A binder for this site on the DUF4936 family protein from a Rhodocyclaceae bacterium has to cover exposed aromatic and aliphatic side chains on a set of β-strands while accommodating the charged residues among them. All structures and binding outcomes described here are predictions, with no experimental measurements behind them.

Target sequence: MPGNGSELYIYYRLQPDALQALLPALREIQAALAADHGCRAALRRRRDDDTVMEIYSGLADPTALLVDLDARLDRIGFSRHLAADSGRHVERFECV

Starting binder sequence: SERKLSPEIQKQFEEAFKELADLMGEVAREGKISAEERAEFMEKLMWFIVDVKSMFPEKQSEYIEKKHAEIKSMVMAKRNS

Folding the sequences together gives this model.
């Protein structure tokens, strides 16, 4: 595939065991976003690290994806699972 | 745990990040790295951000300098291959 579209990298820390509880819902959200926005989605975590990284690539309209993603996360109460000293950090890149 | 960066360290980090992202773009446009290799470098750069925020403040500046040089060297090796 040509390197079309923008990329979003989103990272955060979760409360203990929250990823295990959230994983099915996060995967459903990513699948829906991939279908609705025509993008690829991935979820990464390094061994022995409580940081989770969401990766979205091939985005024609990353702002639209973020609005949709935020709405879906709000519906499942995602923010209640964030570690007390963490937020969702977003980095945006244009495809080159 | 996640730490807030001082304004000085934040600026140092942002400058290193921008230089590396720009360099990767240049090397990719030259055809010297594949899409898979670029994705690997970009992910490595993102985990660099995570690592800086996990450090005690007195270690952050030295780490940024070290990692900046390390990643730059890896990208330049691809450019020169």
């Amino acid at each position: 595939m040509p390197g079309n579209g923008s990329e979003l990298y989103i990272y955060y820390r979760l409360q203990p065991d929250a990823l295990q509880a959230l994983l099915p819902a996060l995967r459903e959200i990513q699948a829906a976003l991939a279908a609705d926005h025509g993008c690829r989605a991935a979820l990464r975590r390094r061994r022995d690290d409580d940081t989770v990284m969401e990766i979205y690539s091939g985005l024609a309209d990353p702002t639209a994806l973020l609005v949709d993603l935020d709405a879906r996360l709000d519906r499942i109460g995602f923010s209640r699972h964030l570690a007390a000293d963490s937020g969702r950090h977003v980095e945006r890149f244009e495809c080159v | 745990s996640e730490r807030k960066l001082s304004p000085e360290i934040q600026k140092q980090f942002e400058e290193a990040f921008k230089e590396l992202a720009d360099l990767m773009g240049e090397v990719a446009r030259e055809g010297k790295i594949s899409a898979e290799e670029r994705a690997e470098f970009m992910e490595k750069l993102m985990w660099f951000i995570v690592d800086v925020k996990s450090m005690f403040p007195e270690k952050q500046s030295e780490y940024i300098e070290k990692k900046h040089a390390e990643i730059k060297s890896m990208v330049m090796a691809k450019r020169n291959s």

The starting binder engaged the target mainly through its second helix. Each mutant was made from the best design so far and compared with it, and substitutions were carried forward only where stated.

## Mutant 1

Binder Phe56, a loop residue without steady target contact, was changed to Pro. Predicted affinity was essentially unchanged. Proline made no contact either, which probably explains the tolerance.

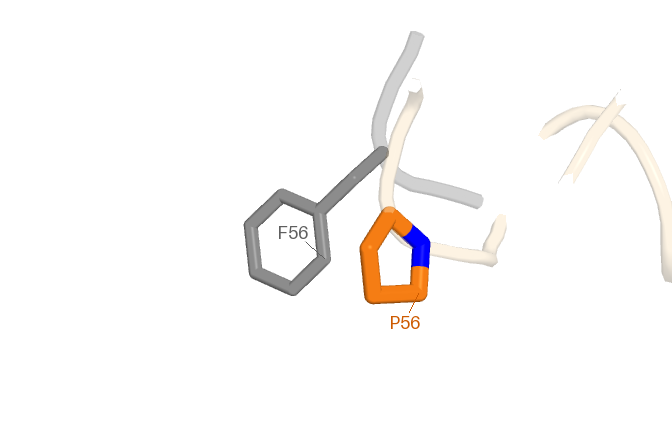
Phe56 to Pro, with the old side chain gray and the new one orange; target residues, blue in close-ups, are too distant to appear. Only one of the repeated predictions is pictured each time, with dashes for its possible hydrogen bonds; some don't hold up in repeat predictions, and the text doesn't count them.

## Mutant 2

In the binder's first helix, Gly25 was changed to Asn and Ala28 to Trp; neither had engaged the target. The mutant was predicted to bind better and became the best design so far. Trp28 hydrogen-bonded to the backbone of target Val96, Asn25 grazed that residue, and binder Arg38 gained contact with target Cys95. Reaching the target's C-terminus probably helped, although this comparison did not separate the two substitutions.

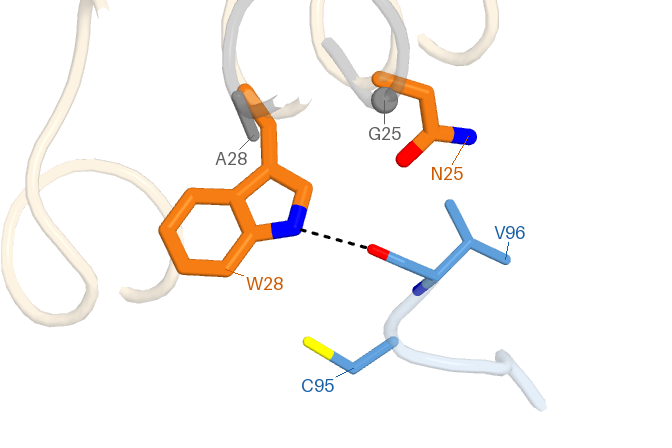
Gly25 to Asn and Ala28 to Trp, with target Cys95 and Val96.

## Mutant 3

Binder Glu2, a loop residue hydrogen-bonded to target His89, was changed to Leu, and second-helix Ile49, which lay against target Glu91, to Val. The calculation showed no clear preference. Leu2 contacted target Tyr11 and Arg13, while Val49 only brushed Tyr11. Gains and losses may have been small or offsetting.

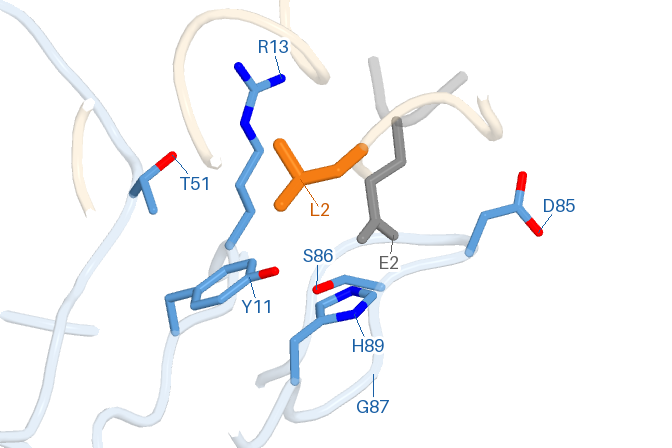
Glu2 to Leu, with target residues including Tyr11, Arg13 and His89.

## Mutant 4

In the binder's second helix, Arg38 was changed to Ile and Glu43 to Tyr. They had formed salt bridges with target Glu7 and Arg44, respectively. Predicted affinity decreased sharply. Ile38 met target Pro2, and Tyr43 lay against target Arg44, Met53 and Ile55. This packing apparently could not replace two charge pairs, even though binder Glu40 now paired with Arg44.

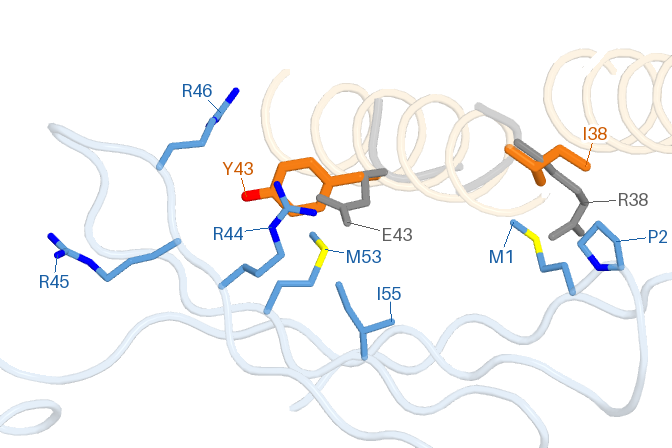
Arg38 to Ile and Glu43 to Tyr, with target Pro2, Arg44, Met53 and Ile55.

## Mutant 5

Binder Arg38, which paired with target Glu7 and touched Cys95, was changed to Gln. The mutant underperformed in silico. Gln38 contacted only target Pro2. Glutamine is polar but neutral, suggesting that the charge or reach of arginine mattered here.

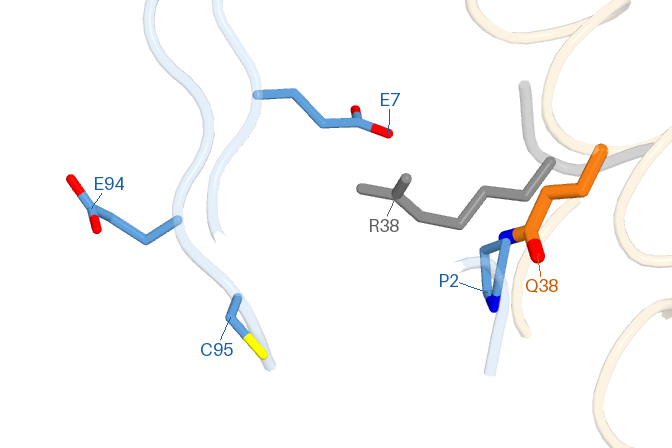
Arg38 to Gln, with target Pro2, Glu7, Glu94 and Cys95.

## Mutant 6

Binder Trp28, hydrogen-bonded to the backbone of target Val96, was changed to Leu. The substitution was disfavored by the calculation. Leu28 made only glancing contact with target Asn4 and Cys95, and binder Ile49 lost contact with target Glu91. Losing the indole and its hydrogen bond probably contributed, despite a new bond from binder Asn25 to the backbone of target Glu94.

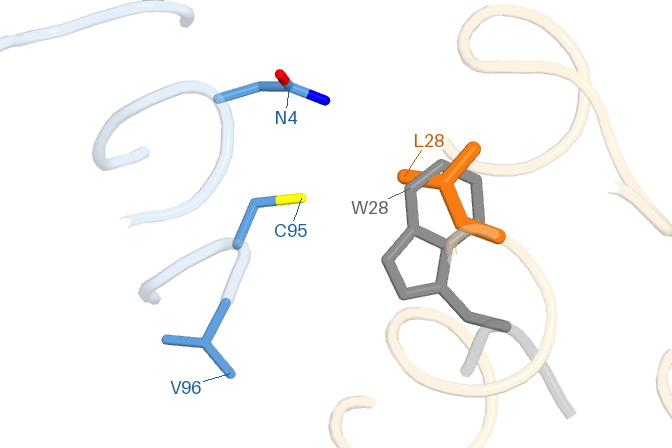
Trp28 to Leu, with target Asn4, Cys95 and Val96.

## Mutant 7

Binder Trp28, the partner of target Val96, was changed to Met, and second-helix Met42, which rested on target Tyr9 and Phe93, to Val. Predicted binding stayed about level. Met28 made no lasting contact, Val42 kept both aromatic partners, and binder Met24 and Arg38 gained contact with Phe93. This extra packing may have offset the lost hydrogen bond, so tryptophan did not appear indispensable.

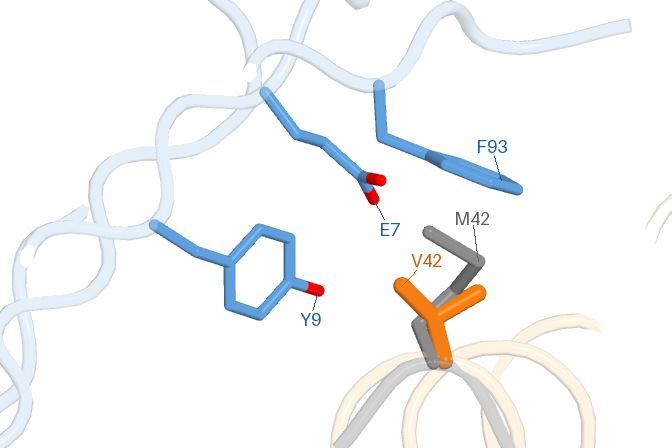
Met42 to Val, with target Glu7, Tyr9 and Phe93.

## Mutant 8

Binder Trp28 was changed to Ala and Arg38 to Leu; the former had bonded to target Val96, the latter to Glu7. By the model, this mutant was less likely to bind. Ala28 did not engage the target, Leu38 grazed target Cys95, and binder Met42 lost contact with target Tyr9. Either missing polar interaction could have contributed.

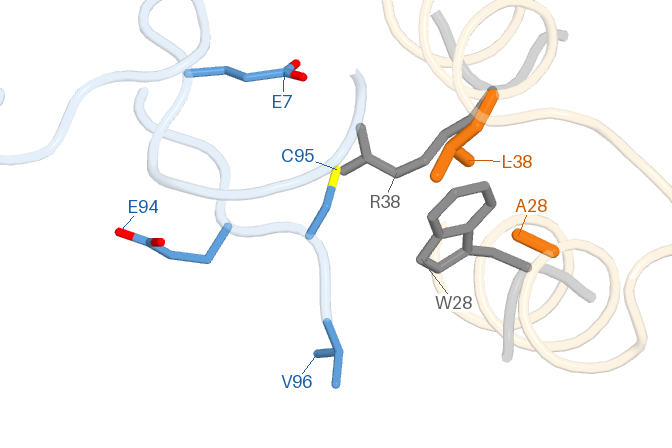
Trp28 to Ala and Arg38 to Leu, with target Glu7, Glu94, Cys95 and Val96.

## Mutant 9

Binder Glu43, paired with target Arg44, was changed to Val, and Trp47, one helical turn along against target Arg46, Thr51 and Met53, to Leu. The mutant was predicted to bind worse. Leu47 kept those three partners, but Val43 touched only Met53, and binder contacts with target Tyr11, His89 and Glu91 shifted or lapsed. The lost charge at position 43, the smaller side chain at 47, or both may have been responsible.

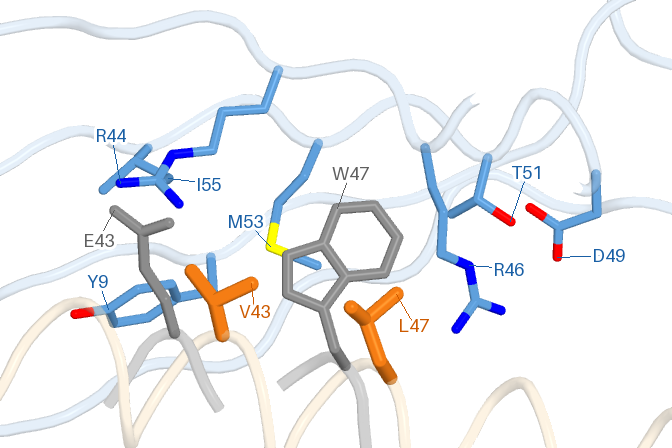
Glu43 to Val and Trp47 to Leu, with target Arg44, Arg46, Thr51 and Met53.

## Mutant 10

Binder Glu2, which lay against and hydrogen-bonded to target His89, was changed to Pro. The two designs performed comparably in silico. Pro2 had no stable partner, and the hydrogen bond from binder Lys53 to target Tyr11 also disappeared. Neither bond seemed to contribute much.

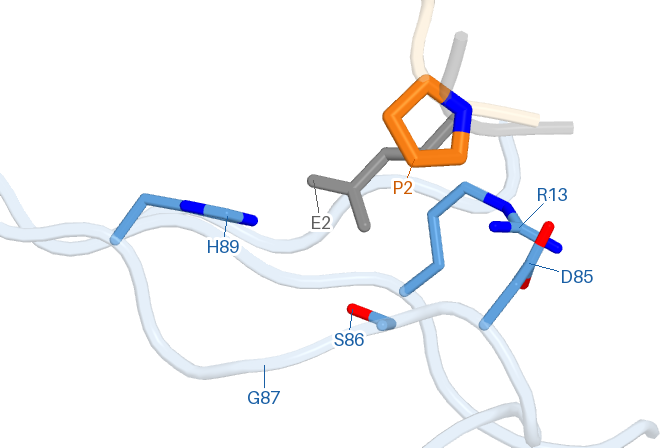
Glu2 to Pro, with target Arg13, Asp85 and His89.

## Mutant 11

Binder Glu43 and Val50, both in the second helix, were each changed to Leu. Glu43 had contacted target Arg44 and Ile55, and Val50 target Tyr11 and Thr51. The calculation strongly disfavored the pair. Leu43 retained only Ile55, Leu50 kept both partners, and binder Arg38 lost contact with target Cys95. The missing salt bridge was a likely cause; crowding at position 50 was possible but not tested separately.

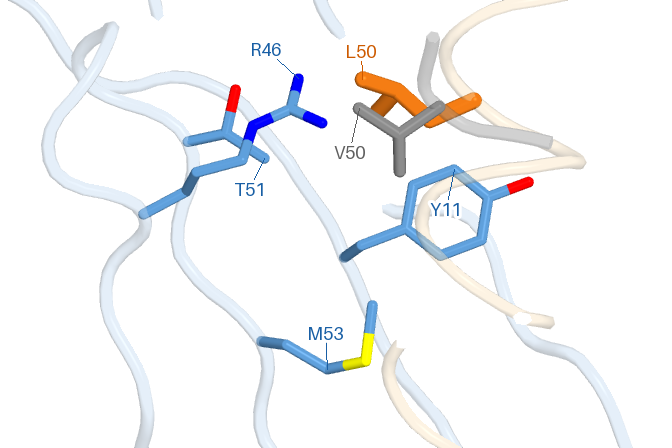
Val50 to Leu, with target Tyr11, Arg46, Thr51 and Met53.

## Mutant 12

Binder Glu43, salt-bridged to target Arg44 and touching Ile55, was changed to Ser. Predicted affinity decreased. Ser43 held no contact, and binder Arg38 again separated from target Cys95. Serine presumably lacked both the length and the charge to engage Arg44.

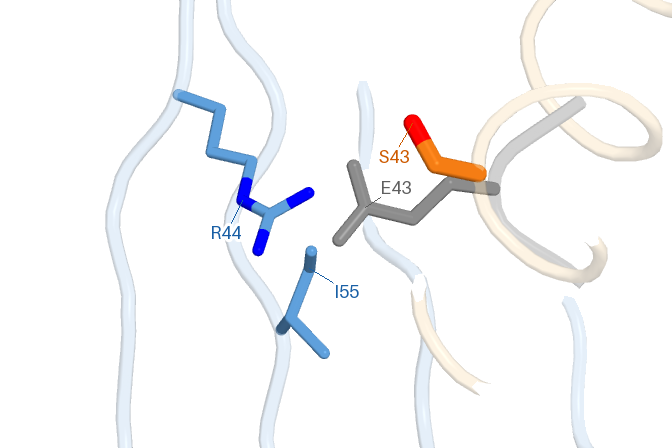
Glu43 to Ser, with target Arg44 and Ile55.

## Mutant 13

Binder Ala21, a first-helix residue with no consistent target contact, was changed to His. The mutant outperformed the best design so far in silico and replaced it. His21 lay against target Phe93, suggesting that its ring covered aromatic surface beyond the reach of alanine.

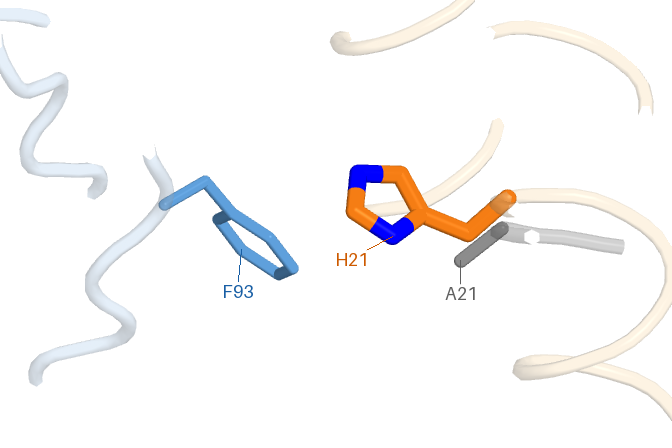
Ala21 to His, with target Phe93.

## Mutant 14

Binder Glu43, still paired with target Arg44 and resting on Ile55, was changed to His. The model rated this mutant less likely to bind. His43 touched Arg44 but formed no salt bridge and lost Ile55. Contact without a complementary charge was apparently insufficient.

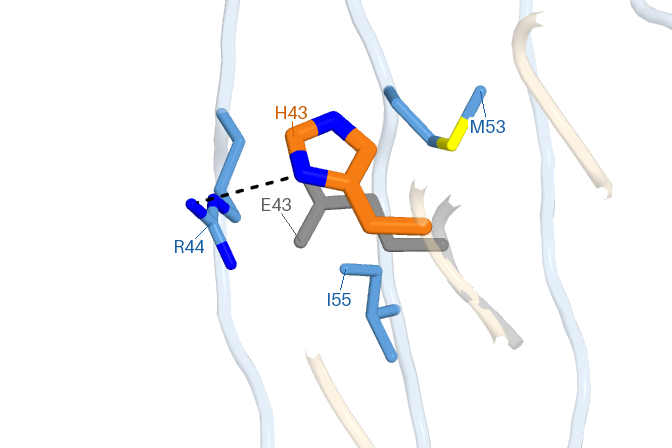
Glu43 to His, with target Arg44, Met53 and Ile55.

## Mutant 15

Binder Glu2, whose only partner was target His89, was changed to Phe. Predicted affinity increased, and the substitution was carried forward. Phe2 nestled against target Tyr11, Tyr12, Arg13 and His89. Binder Ser54 and the Ser1 backbone gained hydrogen bonds to Arg13, and binder Ile49 gained contact with Tyr11. A broad aromatic ring probably filled this patch better than glutamate, leucine or proline had.

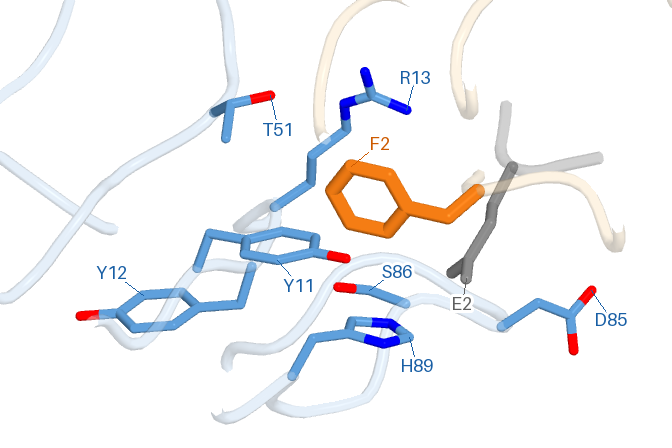
Glu2 to Phe, with target Tyr11, Tyr12, Arg13 and His89.

## Mutant 16

Binder Lys53, in the second helix and hydrogen-bonded to target Tyr11, was changed to Thr. Predicted binding was about the same. Thr53 made no steady contact, again suggesting that this hydrogen bond was dispensable.

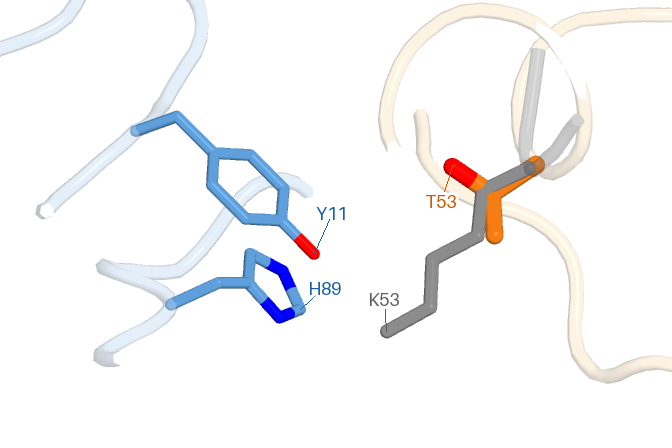
Lys53 to Thr, with target Tyr11 and His89.

## Mutant 17

Binder Phe2, seated against target Tyr11, Tyr12, Arg13 and His89, was changed to Ser, and Trp28, bonded to target Val96, to Lys. This combination was predicted to bind worse. Ser2 and Lys28 merely skimmed His89 and Val96, respectively, and both hydrogen bonds to Arg13 vanished. Loss of either aromatic side chain could account for the decline.

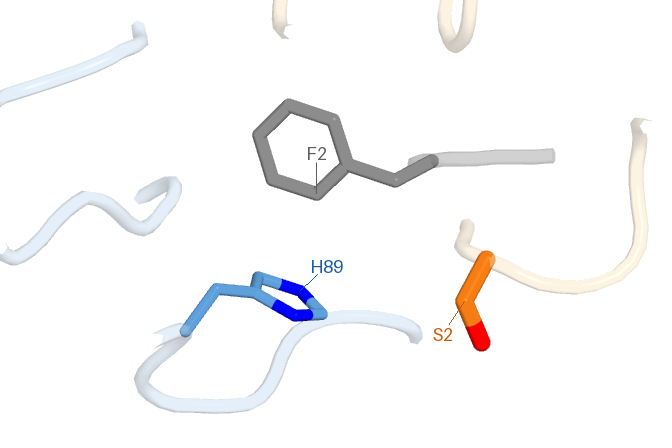
Phe2 to Ser, with target His89 and the old binder overlaid on the new pose.

## Mutant 18

Binder Ile49, which contacted target Tyr11 and Glu91, was changed to Val. The substitution was roughly neutral in the calculation. Val49 kept only Tyr11, which binder Met46 now also touched. The extra methyl group of isoleucine appeared to add little.

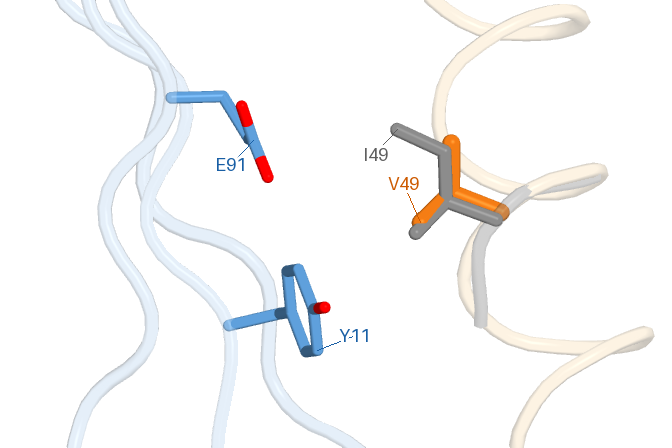
Ile49 to Val, with target Tyr11 and Glu91.

## Final design and interface preferences

The best design overall was mutant 15, which combined Glu2 to Phe, Ala21 to His, Gly25 to Asn and Ala28 to Trp. It was predicted to bind far better than the starting binder, and its interface was modelled with confidence.

Final binder sequence: SFRKLSPEIQKQFEEAFKELHDLMNEVWREGKISAEERAEFMEKLMWFIVDVKSMFPEKQSEYIEKKHAEIKSMVMAKRNS

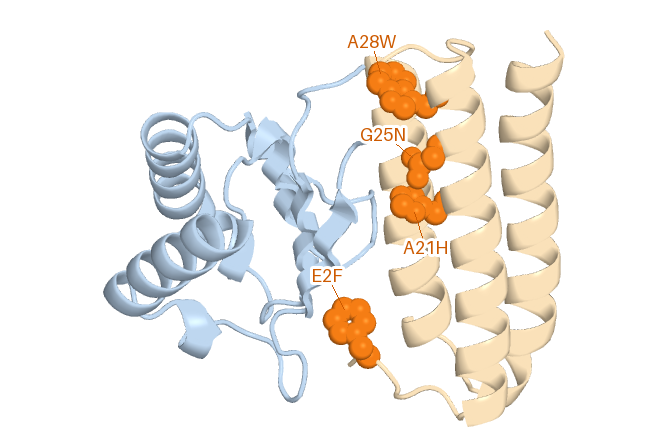
The final complex, with the target pale blue, the binder pale orange and side chains that differ from the start as orange spheres.

The predictions favored a nonpolar helical face flanked by complementary charges. Binder Met42, Met46, Trp47, Ile49 and Val50 covered the strand surface around target Tyr9, Tyr11, Met53 and Phe93, while binder Arg38 and Glu43 paired with target Glu7 and Arg44. Around this core, the calculation preferred rings: Phe2 against target Tyr11, Tyr12, Arg13 and His89, His21 on target Phe93, and Trp28, introduced alongside Asn25, donating a hydrogen bond to the backbone of target Val96.

The predictions argued most consistently against replacing binder Arg38 or Glu43 with uncharged residues, since every mutant that did so underperformed. Replacing Trp28 was also disfavored, except when methionine there accompanied Met42 to Val. Valine at binder position 49, threonine at 53 and proline at 56 were tolerated without predicted benefit.